Target, a DUF2922 domain-containing protein from Alicyclobacillus: MATKTTLQMTFMTDQDKKVRINIPGPKAGLDANAVGQVMDLIVSKGIFAFPQGKIVKKVDAVQVSTDSTTLL

Starting binder, a nanobody: QVQLVESGGGLVQAGGSLRLSCAASGFTSDILIEAWYRQAPGKEREWVAAILVIFGEIKYADSVKGRFTISRDNAKNTVYLQMNSLKPEDTAVYYCYVASKSEYWGQGTQVTVSA

This is the structural model for those sequences.
Amino acid sequence: MATKTTLQMTFMTDQDKKVRINIPGPKAGLDANAVGQVMDLIVSKGIFAFPQGKIVKKVDAVQVSTDSTTLL
Amino acid sequence: QVQLVESGGGLVQAGGSLRLSCAASGFTSDILIEAWYRQAPGKEREWVAAILVIFGEIKYADSVKGRFTISRDNAKNTVYLQMNSLKPEDTAVYYCYVASKSEYWGQGTQVTVSA
Repeated sequence: MATKTTLQMTFMTDQDKKVRINIPGPKAGLDANAVGQVMDLIVSKGIFAFPQGKIVKKVDAVQVSTDSTTLL
Repeated sequence: QVQLVESGGGLVQAGGSLRLSCAASGFTSDILIEAWYRQAPGKEREWVAAILVIFGEIKYADSVKGRFTISRDNAKNTVYLQMNSLKPEDTAVYYCYVASKSEYWGQGTQVTVSA
């Protein structure tokens, strides 16, 4: 059995499109305020480029966990 | 007092390699992001690569993916940018950027790639 955890950060672009940045295996105990600060910096410093446009604001951050089991 | 000092720039022929260093000193708070930016003459400063330190994750601009590698040496408190397979369009002043409690920029180091 393997558990995979991903932090999904969602942003809005200047073309009114949502884009998502996925962080695999995030550290346990991440502080929501620190995540927000990094997302604000991603916006203000233009970190990442998307075909859907330039990131202009943060939307949310969601941690998703997936369990998988190998049968064969 | 916080200082970022870049080094390693220079003139290189296309296809060549350079390694940039950004030595950091004086930080007293946790580092959130370490990154490299570049600015070609007459163009806006653009993001090249980042270490999202809080997440333990590394990201690259599409134009350099597979050719550039960002890394850090925790013992020396130094960030590196290994630039391989250099192209003339990589010619720019490269800036180190660090975000912690405040934001800090290095002085810039010139990289020139001749055809």

The target's site is largely hydrophobic, spanning strand residues such as L7, M9 and I23, helical A34, V38 and L41, and loop residues L30, I47 and F48. Target K45 adds a positive charge.

All structures and binding outcomes here come from prediction, not experiment. Numbering is sequential along each chain, not by antibody convention. Each candidate makes swaps in the parent, the best binder so far.

Problem: How does a candidate with I to L at position 54 and F to I at position 55 fare?

Solution: It is predicted to fare far worse. Parent F55 touches target L7, M9, I23, L30, V35 and V38. Isoleucine may fit this patch poorly, but no reliable pose emerges to show it.

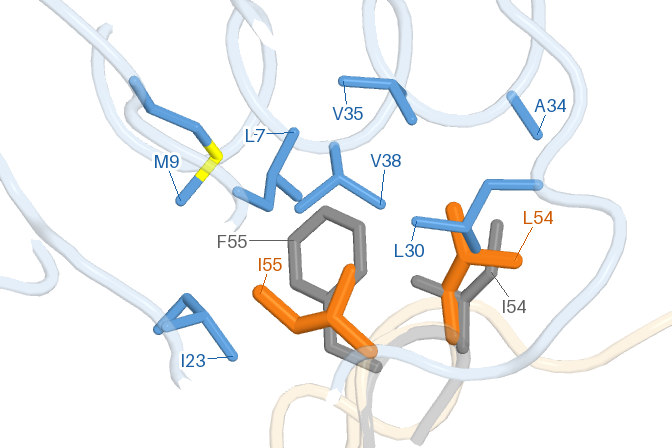
The swaps I to L at position 54 and F to I at 55 appear with target M9, I23 and V38 (old side chains gray, new orange, target blue). Throughout, dashed lines are the polar contacts of just the one model drawn; a bond that most other predictions lack is treated as absent in the text.

Problem: After I to L at position 54 and Y to S at position 97, does the binder attach better?

Solution: No, predicted attachment is about as before. Binder L54 keeps target A34 and V38 and adds L30, while serine replaces packing against target K45 with a hydrogen bond. Tolerance of leucine here points to position 55 in the previous loss.

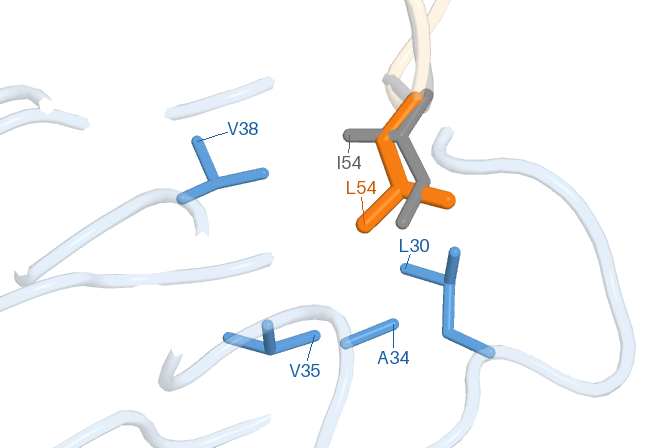
I to L at position 54 is shown with target L30, A34 and V38.

Problem: Is it true that F to L at position 55 and E to Q at position 57 weaken binding?

Solution: No, computed binding is comparable. Leucine loses target L7 and V35 but keeps the rest of the patch, which apparently suffices. Glutamine retains target I23 and hydrogen-bonds to the P24 backbone.

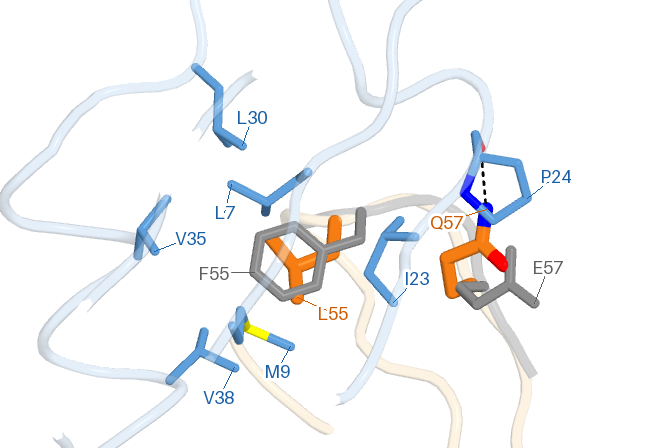
F to L at position 55 and E to Q at 57 appear with target M9, I23 and P24.

Problem: What is expected from L to S at position 32 and L to R at position 52?

Solution: Probably greatly diminished binding, with no dependable pose. Parent L32 only grazes the target, whereas L52 rests on target F48, where a charge may be unwelcome.

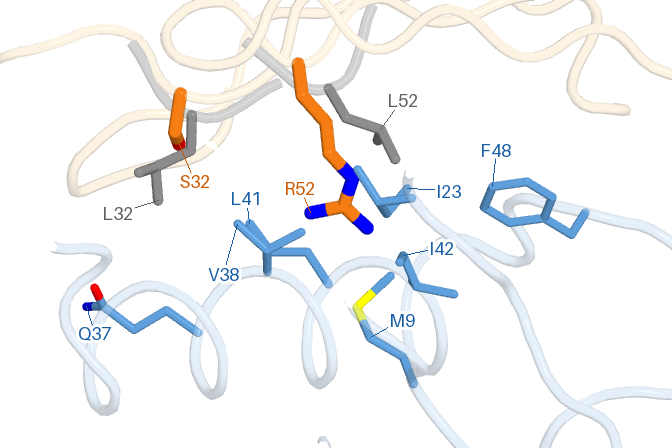
L to S at position 32 and L to R at 52 are laid onto the parent's pose, with target V38, L41 and F48.

Problem: How does L to V at position 52 with F to I at position 55 fare?

Solution: Far worse in the prediction, which cannot place the binder confidently. Both swaps stay hydrophobic, so shape may matter against target F48 and the patch around M9.

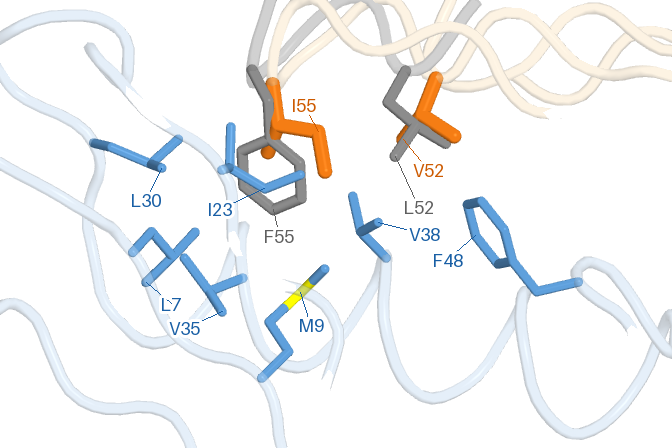
L to V at position 52 and F to I at 55 appear with target M9, I23 and F48.

Problem: Do I to V at position 33 and G to S at position 56 improve attachment?

Solution: No, modelled attachment is much the same. The shorter valine keeps target V38 but loses L41 and I47, seemingly at little cost. Glycine only brushes target K27, and serine makes no lasting contact.

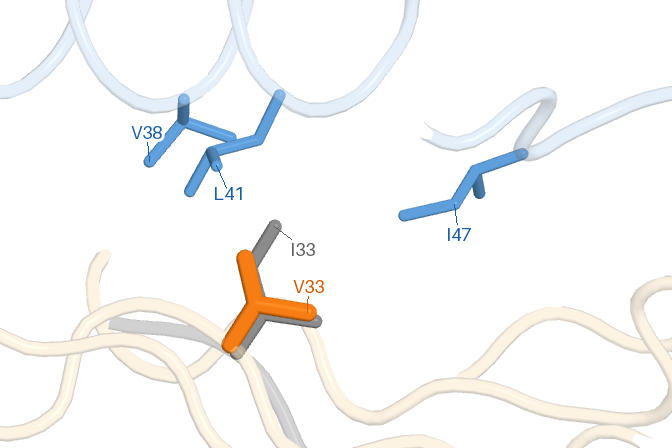
I to V at position 33 is shown with target V38, L41 and I47.

Problem: Does a candidate with I to L at position 33 and K to R at position 59 bind more poorly than the parent?

Solution: No, predicted binding is comparable. Leucine keeps target I47 but loses V38 and L41. Arginine, like lysine, lies against target F48, and adds a hydrogen bond to the N22 backbone. The starting design remains the parent.

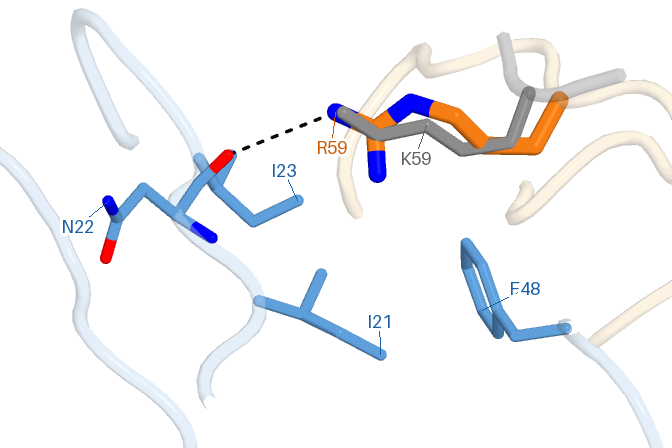
K to R at position 59 is shown with target N22 and F48.

Problem: What is the expected outcome of E to Y at position 57 and K to I at position 59?

Solution: Probably improved binding, and this candidate becomes the parent. Tyrosine keeps glutamate's contacts with target I23 and P24, while isoleucine keeps F48 and adds I47. Uncharged side chains plausibly suit this nonpolar surface better, though neither swap can be credited alone.

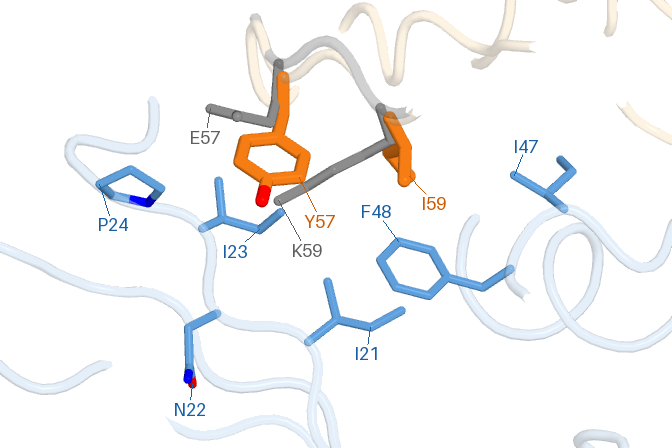
E to Y at position 57 and K to I at 59 appear with target I23, P24, I47 and F48.

Problem: How does G to Q at position 56 with Y to V at position 57 fare?

Solution: About equally in the prediction, so the parent stays. Position 56 has no stable contact either way. Valine loses target P24 but holds I23, suggesting that a ring is dispensable here.

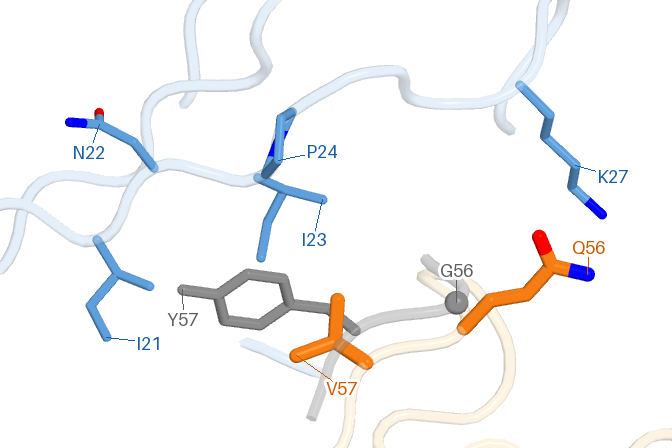
G to Q at position 56 and Y to V at 57 appear with target I23, P24 and K27.

Problem: After F to L at position 55 and E to D at position 103, is attachment better?

Solution: No, it is predicted to be worse. Leucine loses target V35, and the shorter aspartate keeps the salt bridge to target K45 but leaves L41. Binder I54 also loses target A34 and V38. Since the same leucine is tolerated in an earlier candidate, aspartate or the combination may be responsible.

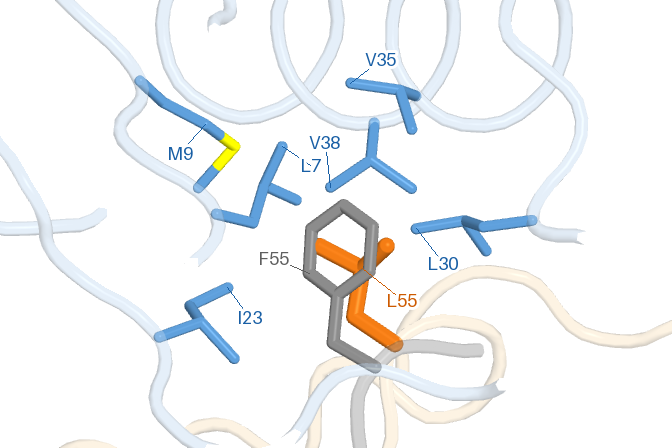
F to L at position 55 is shown with target L7, M9, V35 and V38.

Problem: Is it true that L to A at position 32 and A to E at position 99 weaken binding?

Solution: Yes, predicted binding is far poorer, without a trustworthy pose. Parent L32 touches target Q37 and V38, and parent A99 touches target L41. Lost bulk or a charge beside that leucine could be the cause.

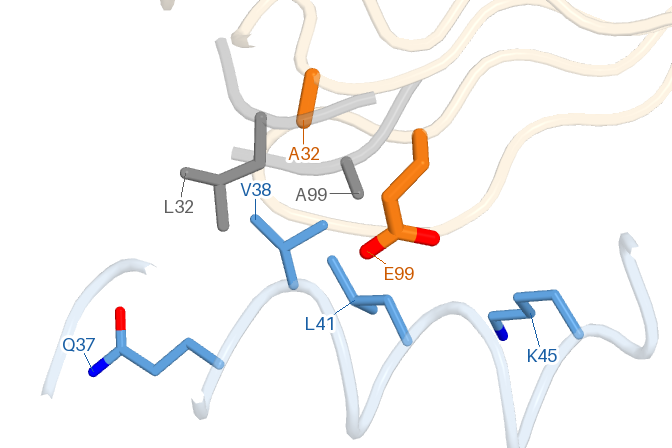
L to A at position 32 and A to E at 99 appear with target Q37, V38 and L41.

Problem: What is expected from D to P at position 30 and I to V at position 59?

Solution: Probably improved binding, making this the new parent. Valine keeps target F48 and releases I47, while binder L52 regains contact with target F48. Neither residue at position 30 steadily touches the target, and the contacts do not clearly explain the gain.

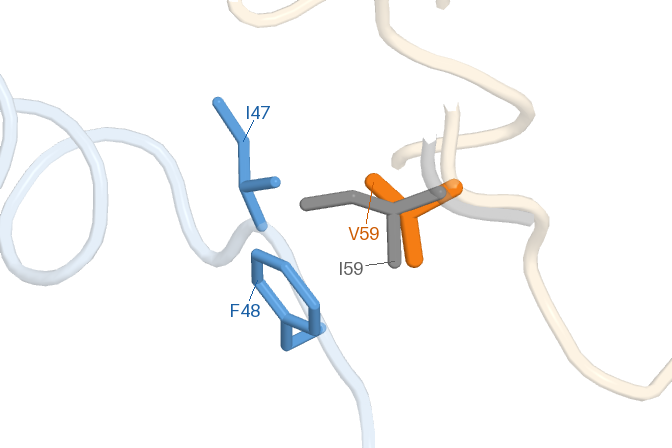
I to V at position 59 is shown with target I47 and F48.

Problem: How does I to E at position 33 with L to F at position 52 fare?

Solution: Far worse by prediction, with no convincing pose. Parent I33 meets target L41 and I47, an unlikely home for a charge, and phenylalanine may be too bulky for leucine's place against target F48.

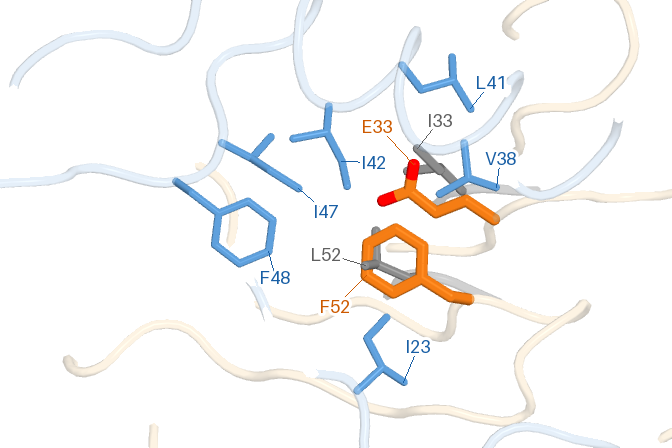
I to E at position 33 and L to F at 52 appear with target L41, I47 and F48.

Problem: Do Y to F at position 57 and V to K at position 59 improve attachment?

Solution: No, computed attachment is far worse. Phenylalanine keeps tyrosine's partners and adds target I21, and lysine still touches target F48. However, binder Y37 and A50 lose their packing against target K45 and I47, respectively. Restoring charge at position 59 is a plausible cause, though not isolated.

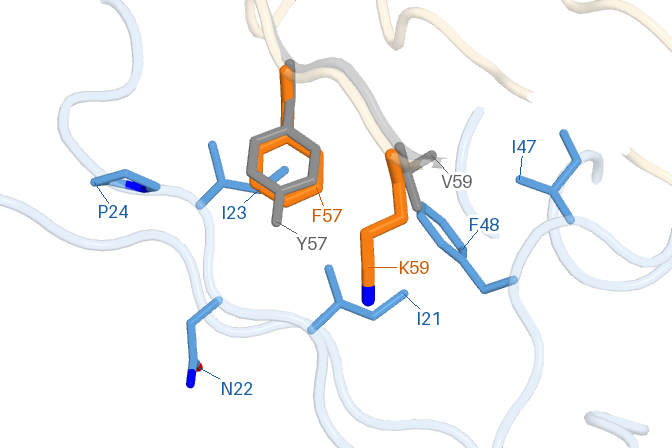
Y to F at position 57 and V to K at 59 appear with target I21, I23 and F48.

Problem: Does a candidate with L to I at position 52 and Y to K at position 97 bind more poorly?

Solution: Yes, far more poorly in the prediction, and its placement is uncertain. Lysine may repel target K45, against which the parent's tyrosine rests, and isoleucine may fit target F48 less well than leucine.

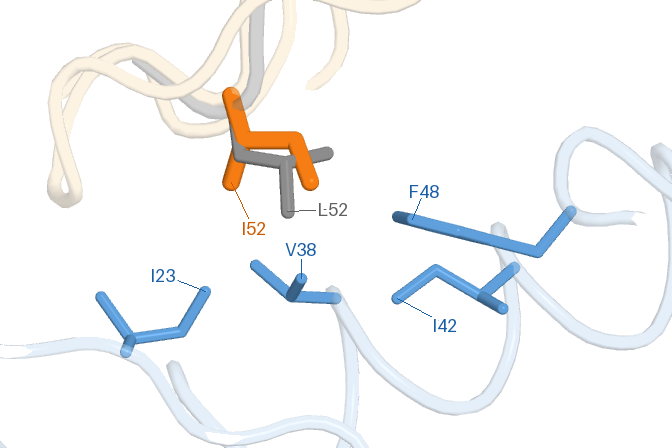
L to I at position 52 is shown with target I23, I42 and F48.

Problem: What is the expected outcome of Y to D at both positions 57 and 97?

Solution: Probably greatly diminished binding. Binder D97 gains a salt bridge with target K45, but binder D57 keeps only target I23, losing P24 and F48. Binder L52 also leaves target F48. The new charge pair apparently cannot offset the lost packing.

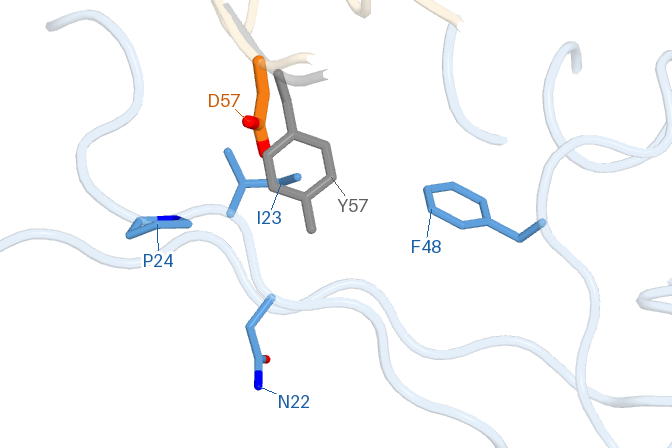
Y to D at position 57 is shown with target I23, P24 and F48.

Problem: How does Y to Q at position 57 with V to F at position 59 fare?

Solution: It is predicted to fare worse. Glutamine loses target F48. Phenylalanine adds target I21 and I23, yet binder A50 and L52 lose target I47 and F48, respectively, perhaps because the large ring displaces them.

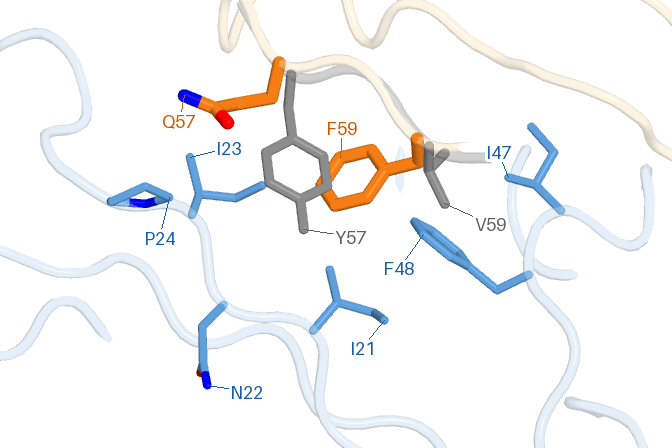
Y to Q at position 57 and V to F at 59 appear with target I21, I23, I47 and F48.

Problem: After L to N at position 32 and I to E at position 54, does the binder attach better?

Solution: No, it is modelled to attach less well. Asparagine only skims target Q37, where leucine packs, and glutamate keeps target A34 but loses V38. Polar side chains may cover this helical surface less effectively.

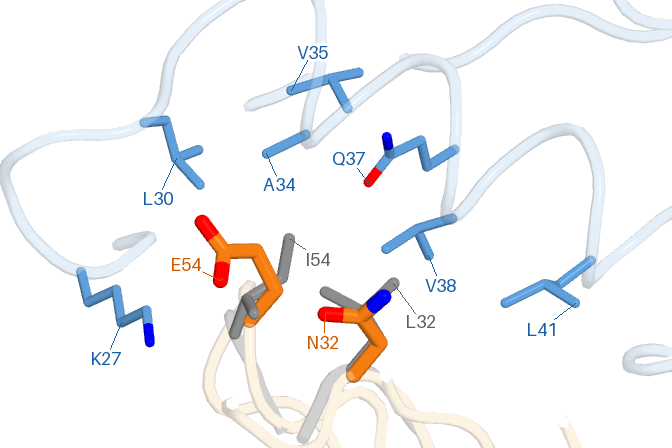
L to N at position 32 and I to E at 54 appear with target A34, Q37 and V38.

The best design overall is: QVQLVESGGGLVQAGGSLRLSCAASGFTSPILIEAWYRQAPGKEREWVAAILVIFGYIVYADSVKGRFTISRDNAKNTVYLQMNSLKPEDTAVYYCYVASKSEYWGQGTQVTVSA

It carries D to P at position 30, E to Y at position 57 and K to V at position 59. It is predicted to bind far better than the start, with moderate confidence in its interface.

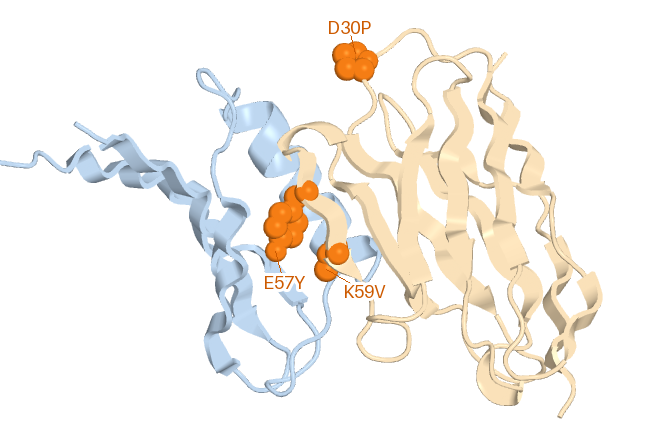
The final complex shows the target in pale blue and the binder in pale orange, with side chains changed from the start as orange spheres.

The predictions favor a closely fitted hydrophobic face. Binder F55 covers the patch around target M9 and I23, with leucine sometimes tolerated, and isoleucine or leucine at position 54 meets target A34 and V38. Binder I33, W47, A50 and L52 cover target I47 and F48. Position 33 accepts valine or leucine, whereas every candidate replacing binder L52 fares far worse, though always alongside another swap.

Tyrosine or valine suits position 57, and valine or isoleucine suits position 59. Proline at position 30 accompanies a gain without steady contact. Around target K45, the favored arrangement is a backbone hydrogen bond from binder Y37, packing from Y97 and a salt bridge from E103.

With the caution that all swaps come in pairs, the predictions argue against isoleucine at position 55, lysine at 97, a large ring at 59, and charges at 33, 52, 54, 57, 59 or 99.